Engineer: A glycine, with no side chain to shield its backbone, sits in a target loop beside a helical face. The target is a plant protein of the bifunctional inhibitor/lipid-transfer protein/seed storage 2S albumin superfamily, and the binder is a nanobody, numbered sequentially along its chain.

The target sequence is MILSCAGSDPDKDRKECTEQLVGLATCLPYVGGNAKAPTPDCCSGLKQVLKTSKKCLCVIIRDRNDPELGLTINVTLALGLPSVCNAPANVSQCPGMSSDL

The starting nanobody is QVQLVQSGGGLVQAGGSLRLSCAASVRDFGFYPMGWYRQAPGKQRELVADIKPNGVTKYADSGKGRFTISRDNAKNTVYLQMNRLKPEDTAVYYCHARNALDRDDEAWGQGTQVTVSS

The two are predicted to dock like this:
Amino acid sequence: MILSCAGSDPDKDRKECTEQLVGLATCLPYVGGNAKAPTPDCCSGLKQVLKTSKKCLCVIIRDRNDPELGLTINVTLALGLPSVCNAPANVSQCPGMSSDL
Amino acid sequence: QVQLVQSGGGLVQAGGSLRLSCAASVRDFGFYPMGWYRQAPGKQRELVADIKPNGVTKYADSGKGRFTISRDNAKNTVYLQMNRLKPEDTAVYYCHARNALDRDDEAWGQGTQVTVSS
């Protein structure tokens, strides 16, 4: 789904994605700059989300700077994560990323 | 679905220190802001400190400068280091977790008594 209406309620977008994003929690050390490489669990979770829930990747990237999340996500590391994991993805297609809207 | 198991606490003399621990039984700990609350007899439960997944902290005035919240994301554990304890710090201390992705998903630990004698 490319046309997610910019959620008038970001809490609903995140809640809908909770199950899909569980497998990505192990990526947070890498995309936050605290680890030098993603773990195998991170890469497996990324591949699963890319198969089933690309929208949910876009939601967390869109909302990465929301202080309510309390996350640190380096967008350069996040954009490079599929390549590092050998996963087929183009997260630059997300609304609000530098290359797509 | 989050289970919180607390440890630490007990009786300590004024001026002493205690460290509280809270282990979370979750796979996605990196999405959980964590906090410590306390409830003295006859009072409402109040925030003591909270810590976001990225390590940003907030402290209530009553313990600021004496208490330190920290987390170890590899061990799914949050800590409260309490220094220079006063009798007014006597309370039951509760660990709290909420899911940053779903604010309706929250959990409380079982509570740990802290008693500070003069």
């Amino acid at each position: 789904m490319i046309l997610s209406c910019a959620g008038s309620d970001p809490d609903k977008d995140r809640k809908e994605c909770t199950e899909q994003l569980v497998g990505l929690a192990t990526c947070l050390p890498y995309v936050g700059g605290n680890a030098k490489a993603p773990t195998p669990d991170c890469c497996s979770g990324l591949k699963q989300v890319l198969k089933t829930s690309k929208k949910c990747l876009c939601v967390i990237i869109r909302d990465r700077n929301d202080p309510e999340l309390g996350l640190t996500i380096n967008v350069t590391l996040a954009l490079g994560l599929p390549s590092v994991c050998n996963a087929p993805a183009n997260v630059s297609q997300c609304p609000g990323m530098s290359s797509d809207l | 679905q989050v289970q919180l198991v607390q440890s630490g606490g007990g009786l300590v003399q004024a001026g002493g220190s205690l460290r509280l621990s809270c282990a979370a039984s979750v796979r996605d700990f990196g999405f959980y802001p964590m906090g410590w609350y306390r409830q003295a007899p006859g009072k409402q439960r109040e925030l003591v400190a909270d810590i976001k997944p990225n390590g940003v902290t907030k402290y209530a005035d009553s313990g600021k400068g004496r208490f330190t919240i920290s987390r170890d994301n590899a061990k799914n554990t949050v800590y409260l280091q309490m220094n220079r304890l006063k009798p007014e710090d006597t309370a039951v201390y509760y660990c709290h977790a909420r899911n940053a992705l779903d604010r309706d998903d929250e959990a409380w630990g079982q509570g740990t008594q802290v008693t500070v004698s003069s």

Analyst: Every structure and binding change here is a computational prediction, not a measurement. Replacements are always in the binder, and the partners they touch belong to the target.

Engineer: Asp28 in CDR1 rests on target Val22, and Ala100 in CDR3 on Leu69. Is it true that Asp28→Tyr with Ala100→Arg would leave binding unaffected?

Analyst: No, predicted binding drops, and no reliable pose emerges. A long, charged arginine may suit the leucine poorly, but either replacement could be responsible.

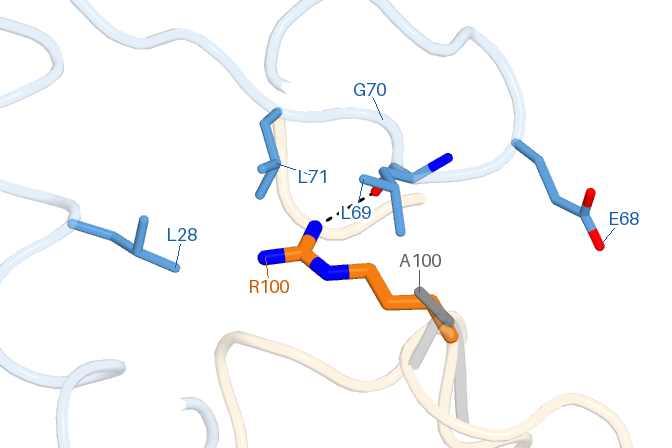
Ala100→Arg near target Glu68, Leu69 and Leu71, with the old side chain gray, the new one orange and target residues blue. Each close-up shows one of several predicted models, with close polar atoms joined by dashes; the text follows the consensus of the predictions, so the two can differ.

Engineer: Asn54 in CDR2 hydrogen-bonds to target Gly70's backbone and lies against Gly70 and Leu71. Leu101 contacts Arg14, Thr18 and Leu21, with a backbone bond to Lys15. Does Asn54→Asp with Leu101→Ile leave binding unchanged?

Analyst: No, modelled binding goes down, with no trustworthy placement. Aspartate lacks asparagine's side-chain hydrogen-bond donor, which may matter beside that backbone.

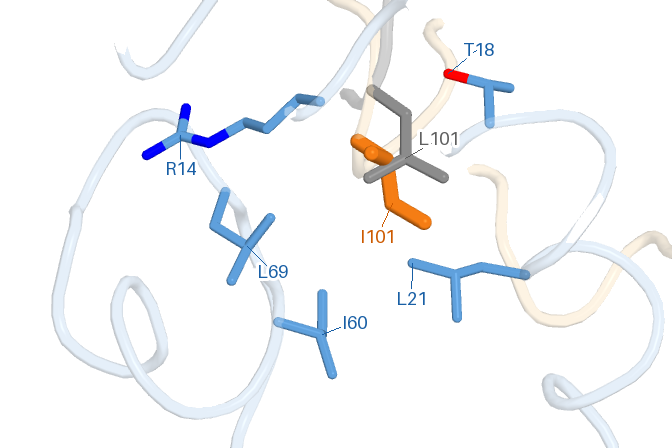
Leu101→Ile near target Arg14, Thr18 and Leu21.

Engineer: If we make Asn54→Gln and Leu101→Tyr at those same contacts, do we lose affinity?

Analyst: Yes, predicted affinity falls, and the pose is again uncertain. Glutamine may overreach the loop, or tyrosine may crowd the helix.

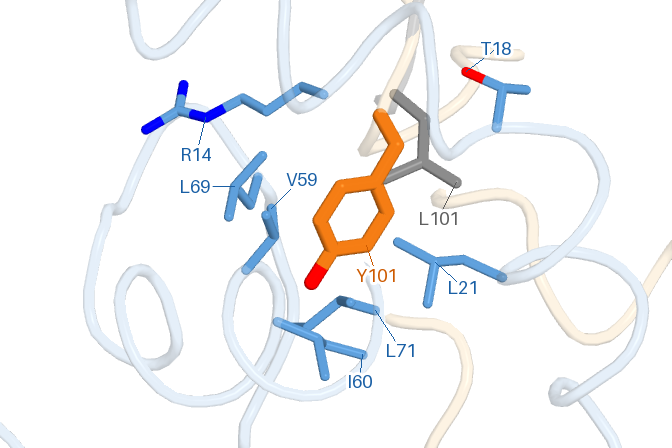
Leu101→Tyr near target Arg14, Thr18 and Leu21.

Engineer: Lys52 hydrogen-bonds to target Pro67's backbone and touches Gly70. Does Lys52→Gly, with Asp28→Tyr beside Val22, improve on the working design's affinity?

Analyst: No, computed affinity is poorer, without a dependable pose. Glycine cannot supply lysine's side-chain bond, though the tyrosine may also contribute.

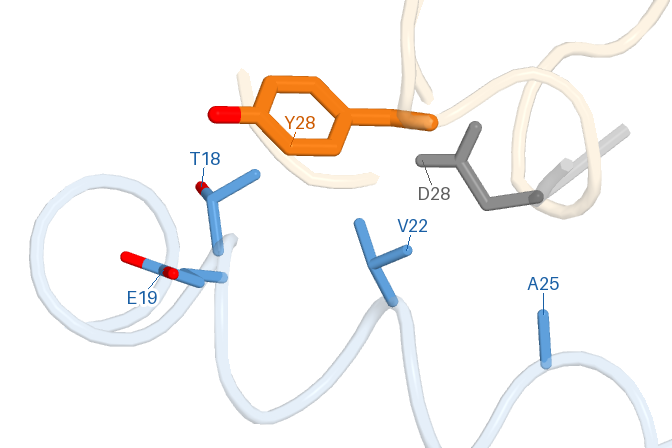
Asp28→Tyr near target Thr18, Val22 and Ala25.

Engineer: Would the binder bind better or worse after Ala100→Val, against target Leu69, and Leu101→Ile, against the helix?

Analyst: Better, by prediction, so this becomes the working design. Val100 keeps Leu69 and adds a backbone hydrogen bond to Arg14, while Ile101 retains leucine's contacts. These branched side chains may steady CDR3 against nonpolar surface. Isoleucine's acceptability here also points suspicion at Asp54 in the earlier pairing.

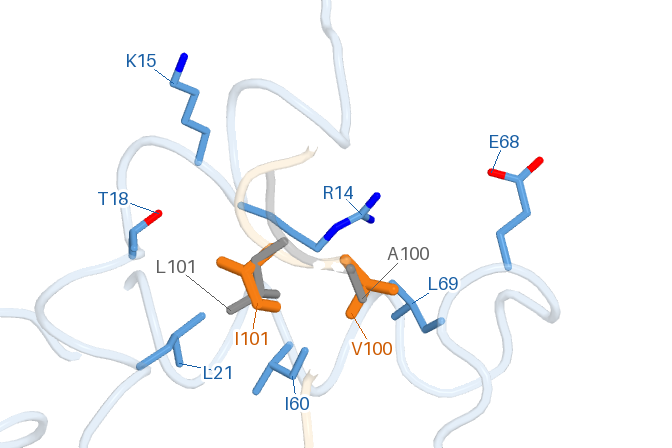
Ala100→Val and Leu101→Ile near target Arg14, Leu21 and Leu69.

Engineer: Gly30 grazes target Leu28 and Leu71, and Pro53 sits on Gly70 and Leu71. Would Gly30→Val with Pro53→Thr leave binding unaffected?

Analyst: No, predicted binding drops sharply, and no convincing pose forms. Glycine and proline both have unusual backbone preferences, so either loop could lose its shape.

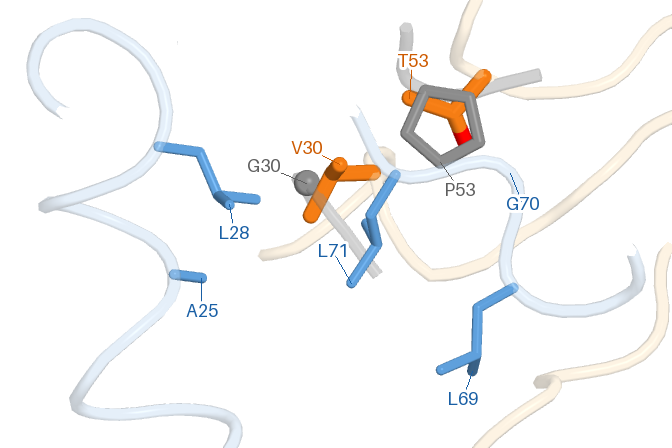
Gly30→Val and Pro53→Thr near target Leu28, Gly70 and Leu71.

Engineer: Asp102 packs against target Lys15 and forms a salt bridge with it, while Asp105 has no steady partner. Does Asp102→Asn with Asp105→Ile leave binding unchanged?

Analyst: No, modelled binding goes up, and both are carried forward. Asn102 gives up the salt bridge but touches Lys15 and Thr18, hydrogen-bonding to the latter. Ile105 just brushes Thr18, Ile101 loses that contact, and Arg27 gains packing on Val22. A neutral amide may suit this spot, though neither replacement is isolated.

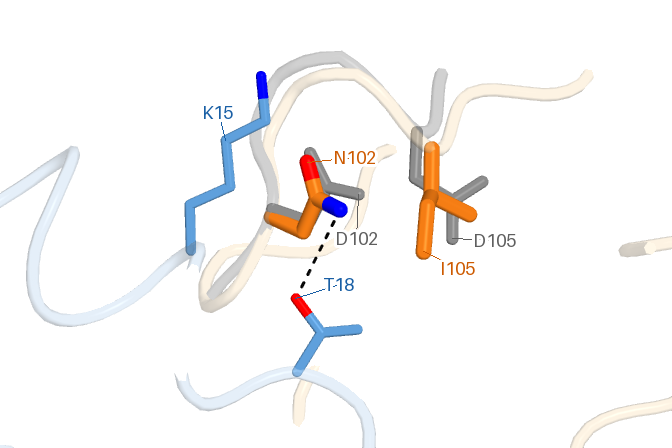
Asp102→Asn and Asp105→Ile near target Lys15 and Thr18.

Engineer: Lys52 and Asn54 hold the target backbone at Pro67 and Gly70. If we make Lys52→Thr and Asn54→Tyr, do we lose affinity?

Analyst: Yes, computed affinity falls. Thr52 has no steady contact, and Tyr54 reaches Leu28, Leu71 and Thr72, bonding to Thr72's backbone. Ile101 gains contacts with Arg14 and Thr18, but Pro53 leaves the loop and Phe31 loses Leu71. The new contacts apparently cannot replace the original grip.

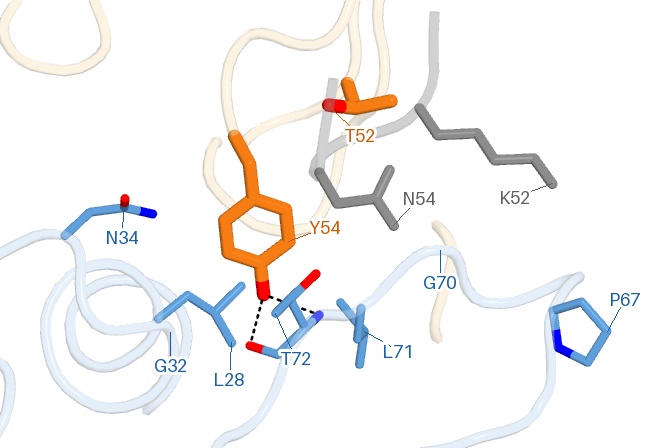
Lys52→Thr and Asn54→Tyr near target Pro67, Gly70 and Thr72.

Engineer: Val100 touches target Leu69 and bonds to Arg14; Ile101 touches Arg14 and Leu21 and bonds to Lys15. Does Val100→Ile with Ile101→Leu give better affinity than the working design has?

Analyst: No, predicted affinity is about equal, so neither is kept. Ile100 adds Leu71 but loses the Arg14 bond, Leu101 regains Thr18, and Asn102 loses its bond to Thr18. The gains and losses may cancel.

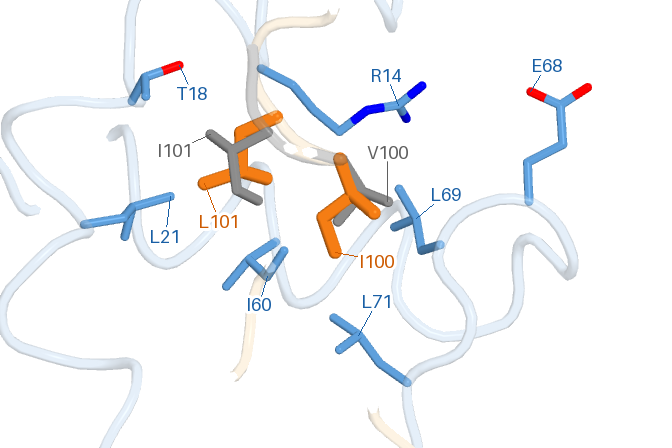
Val100→Ile and Ile101→Leu near target Thr18, Leu69 and Leu71.

Engineer: Phe29 and Pro33 in CDR1 have no steady target contact. Would binding be better or worse after Phe29→Tyr and Pro33→Leu?

Analyst: Better in the model, and both join the working design. Neither new residue gains a steady contact, and the backbone bonds from Val100 to Arg14 and Ile101 to Lys15 disappear. The contacts don't explain the gain; a change in CDR1's shape is one possibility.

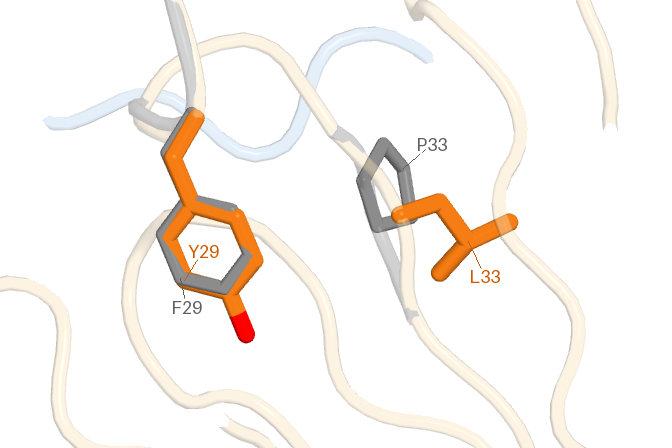
Phe29→Tyr and Pro33→Leu, with no target residue close enough to draw.

Engineer: Arg27 and Asp28 both lean on target Val22. Is it true that Arg27→Val with Asp28→Tyr would leave binding unaffected?

Analyst: No, predicted binding drops steeply. Tyr28 still meets Val22, but Val27 scarcely reaches it. Arginine's long stem may cover it better, although Tyr28 has also appeared in two other weaker candidates.

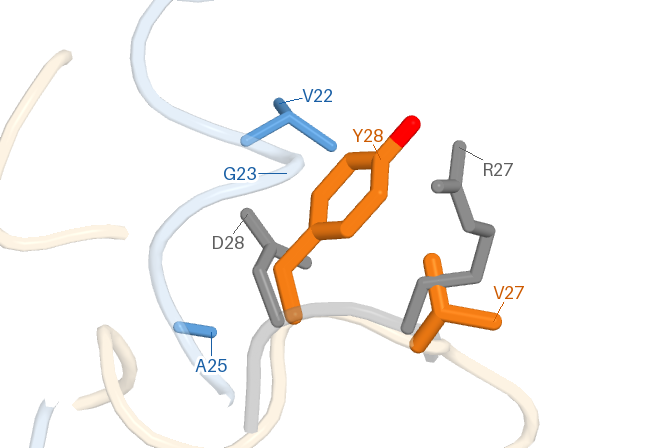
Arg27→Val and Asp28→Tyr near target Val22 and Ala25.

Engineer: Pro53 and Asn54 lie on target Gly70 and Leu71. Does Pro53→Tyr with Asn54→Trp leave binding unchanged?

Analyst: No, modelled binding goes down a long way. Tyr53 shifts to Leu28, while Trp54 spreads over Leu28, Asn34, Leu71 and Thr72, bonding to Thr72's backbone. Arg103 gains a salt bridge to Glu68. Yet neither ring engages Gly70, suggesting that close fit matters more than bulk.

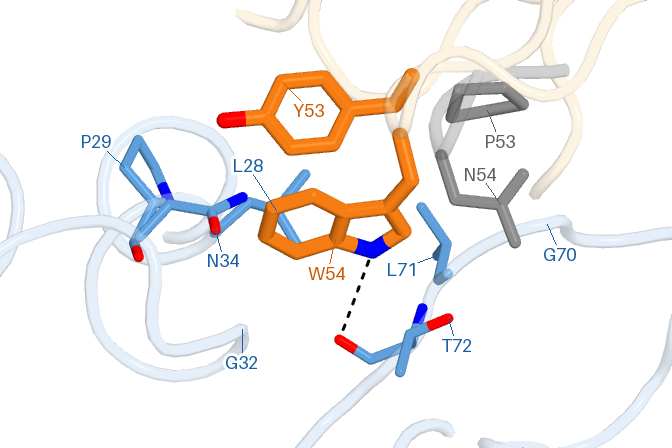
Pro53→Tyr and Asn54→Trp near target Leu28, Gly70 and Thr72.

Engineer: Gly30 only skims target Leu28 and Leu71, and Asp104 forms a salt bridge with Lys15. If we make Gly30→Val and Asp104→Asn, do we lose affinity?

Analyst: Yes, predicted affinity falls heavily. Val30 settles against Ala25 and Leu28, but Asn104 hardly meets Lys15. With position 102 already neutral, losing this charge pair may be costly. Valine may also strain CDR1, since both candidates carrying it fare badly.

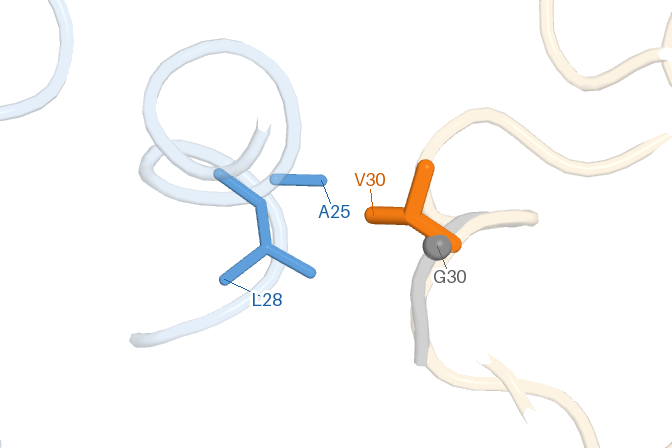
Gly30→Val near target Ala25 and Leu28.

Engineer: Asn54 bonds to target Gly70, and Asn102 bonds to Thr18 while touching Lys15. Does Asn54→Ser with Asn102→Tyr beat the working design's affinity?

Analyst: No, computed affinity is much poorer, with no credible pose. Serine may be too short for the loop, or tyrosine too large beside the helix.

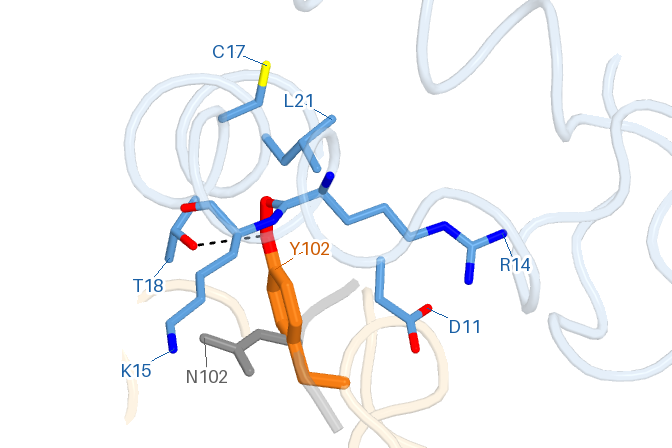
Asn102→Tyr near target Arg14, Lys15 and Thr18.

Engineer: Would the binder bind better or worse after Pro53→Gly, at target Gly70 and Leu71, and Asn102→Val, at Lys15 and Thr18?

Analyst: Far worse, the prediction says. Gly53 barely reaches Gly70 and loses Leu71. Val102 keeps both neighbors but not the hydrogen bond, and Arg103 pairs with Asp11. Losing proline's packing and rigidity is a plausible cause, though valine may share it.

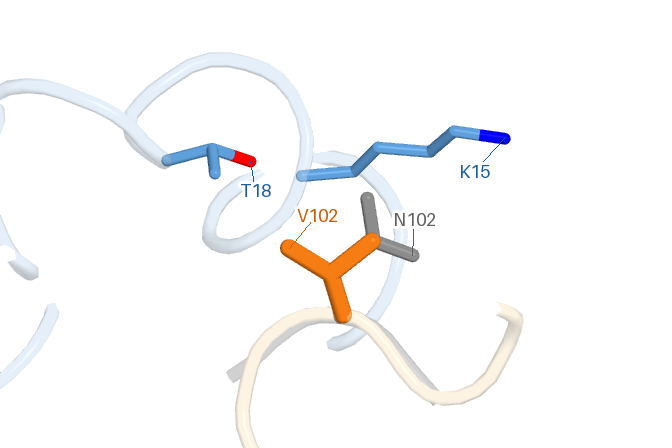
Asn102→Val near target Lys15 and Thr18.

Engineer: Phe31 nestles among target Leu21, Leu24, Ala25, Leu28 and Leu71. Would Phe31→Val, with Asn54→Tyr at Gly70, leave binding unaffected?

Analyst: No, predicted binding drops greatly, and the pose is unresolved. Valine probably underfills that hydrophobic patch, while tyrosine removes the amide facing Gly70.

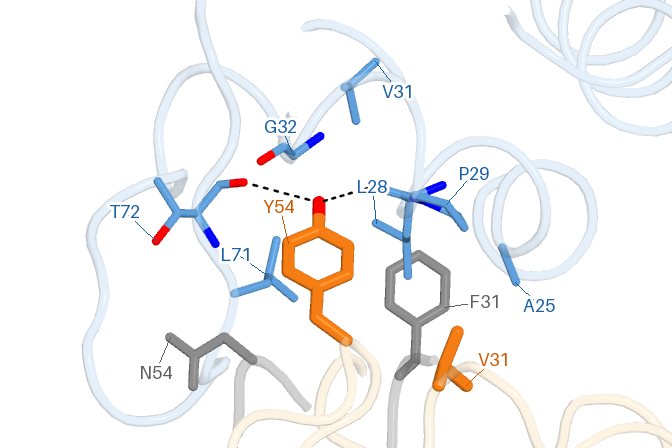
Phe31→Val and Asn54→Tyr near target Ala25, Leu28 and Leu71.

Engineer: Val100 now just touches target Leu69, and Ile101 touches Arg14 and Leu21. With the new CDR1, does Val100→Ile plus Ile101→Leu leave binding unchanged?

Analyst: Yes, essentially unchanged in the model, so the working design stands. Ile100 adds Leu71, and Leu101 recovers Thr18 and the Lys15 backbone bond, while Asn102's bond to Thr18 goes. Similar aliphatic side chains seem interchangeable here.

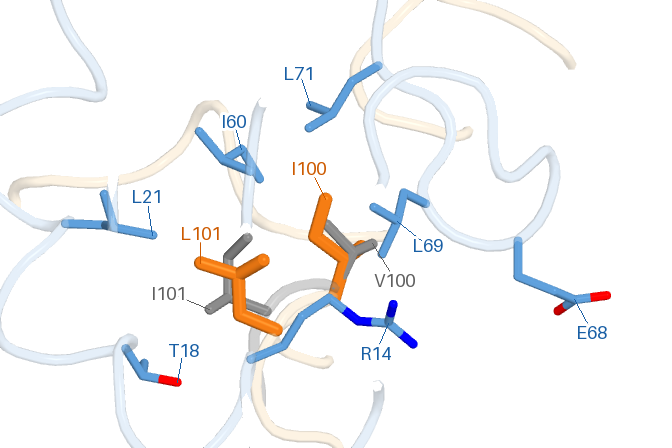
Val100→Ile and Ile101→Leu near target Leu21, Leu69 and Leu71.

Engineer: Glu106 has no steady partner. If we make Glu106→Gln with Ile101→Leu, at target Arg14 and Leu21, do we lose affinity?

Analyst: No, predicted affinity holds about level, and neither is adopted. Gln106 finds no partner, Leu101 makes the same gains, and Asn102 again loses its bond. Arg103 gains salt bridges to Asp11 and Glu68, which apparently bring no net benefit.

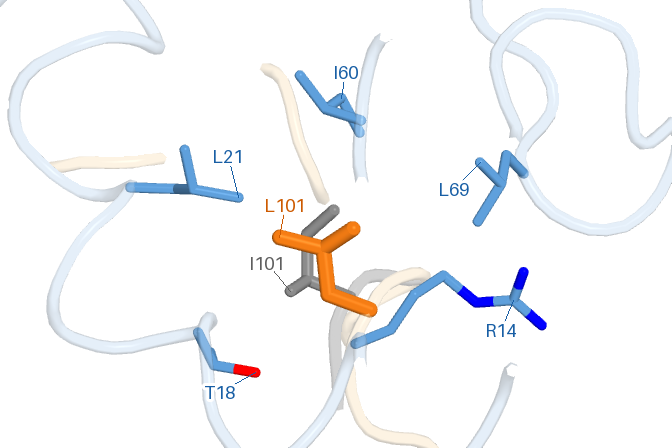
Ile101→Leu near target Arg14, Thr18 and Leu21.

Engineer: Which design is best overall?

Analyst: The one carrying Phe29→Tyr, Pro33→Leu, Ala100→Val, Leu101→Ile, Asp102→Asn and Asp105→Ile. It is predicted to bind far better than the start, with moderate confidence in its interface.

Its sequence is QVQLVQSGGGLVQAGGSLRLSCAASVRDYGFYLMGWYRQAPGKQRELVADIKPNGVTKYADSGKGRFTISRDNAKNTVYLQMNRLKPEDTAVYYCHARNVINRDIEAWGQGTQVTVSS

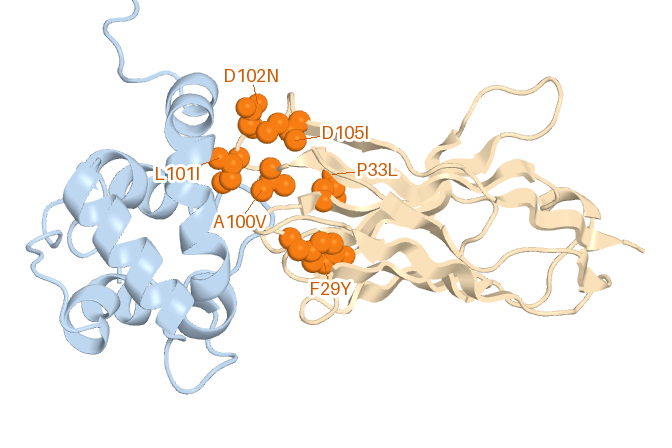
The whole final complex, with the target pale blue, the binder pale orange and side chains that differ from the start as orange spheres.

Engineer: So what does this target want from a binder?

Analyst: The predictions favor an aromatic Phe31 in the leucine-rich patch, with Arg27 and Asp28 over target Val22. In CDR2 they favor Lys52, Pro53 and Asn54 fitted closely to the target loop from Pro67 to Leu71, with hydrogen bonds to its backbone. In CDR3 they favor medium aliphatic side chains at 100 and 101, a small polar amide at 102 beside target Thr18, and an acid at 104 facing Lys15. Tyr29, Leu33 and Ile105 belong to favored pairs despite little or no contact.

They disfavor replacing Asn54, putting bulky rings in CDR2, giving up Gly30 or Pro53, shrinking Phe31 and placing tyrosine at 28. Because replacements come in pairs, each single-position preference remains an inference.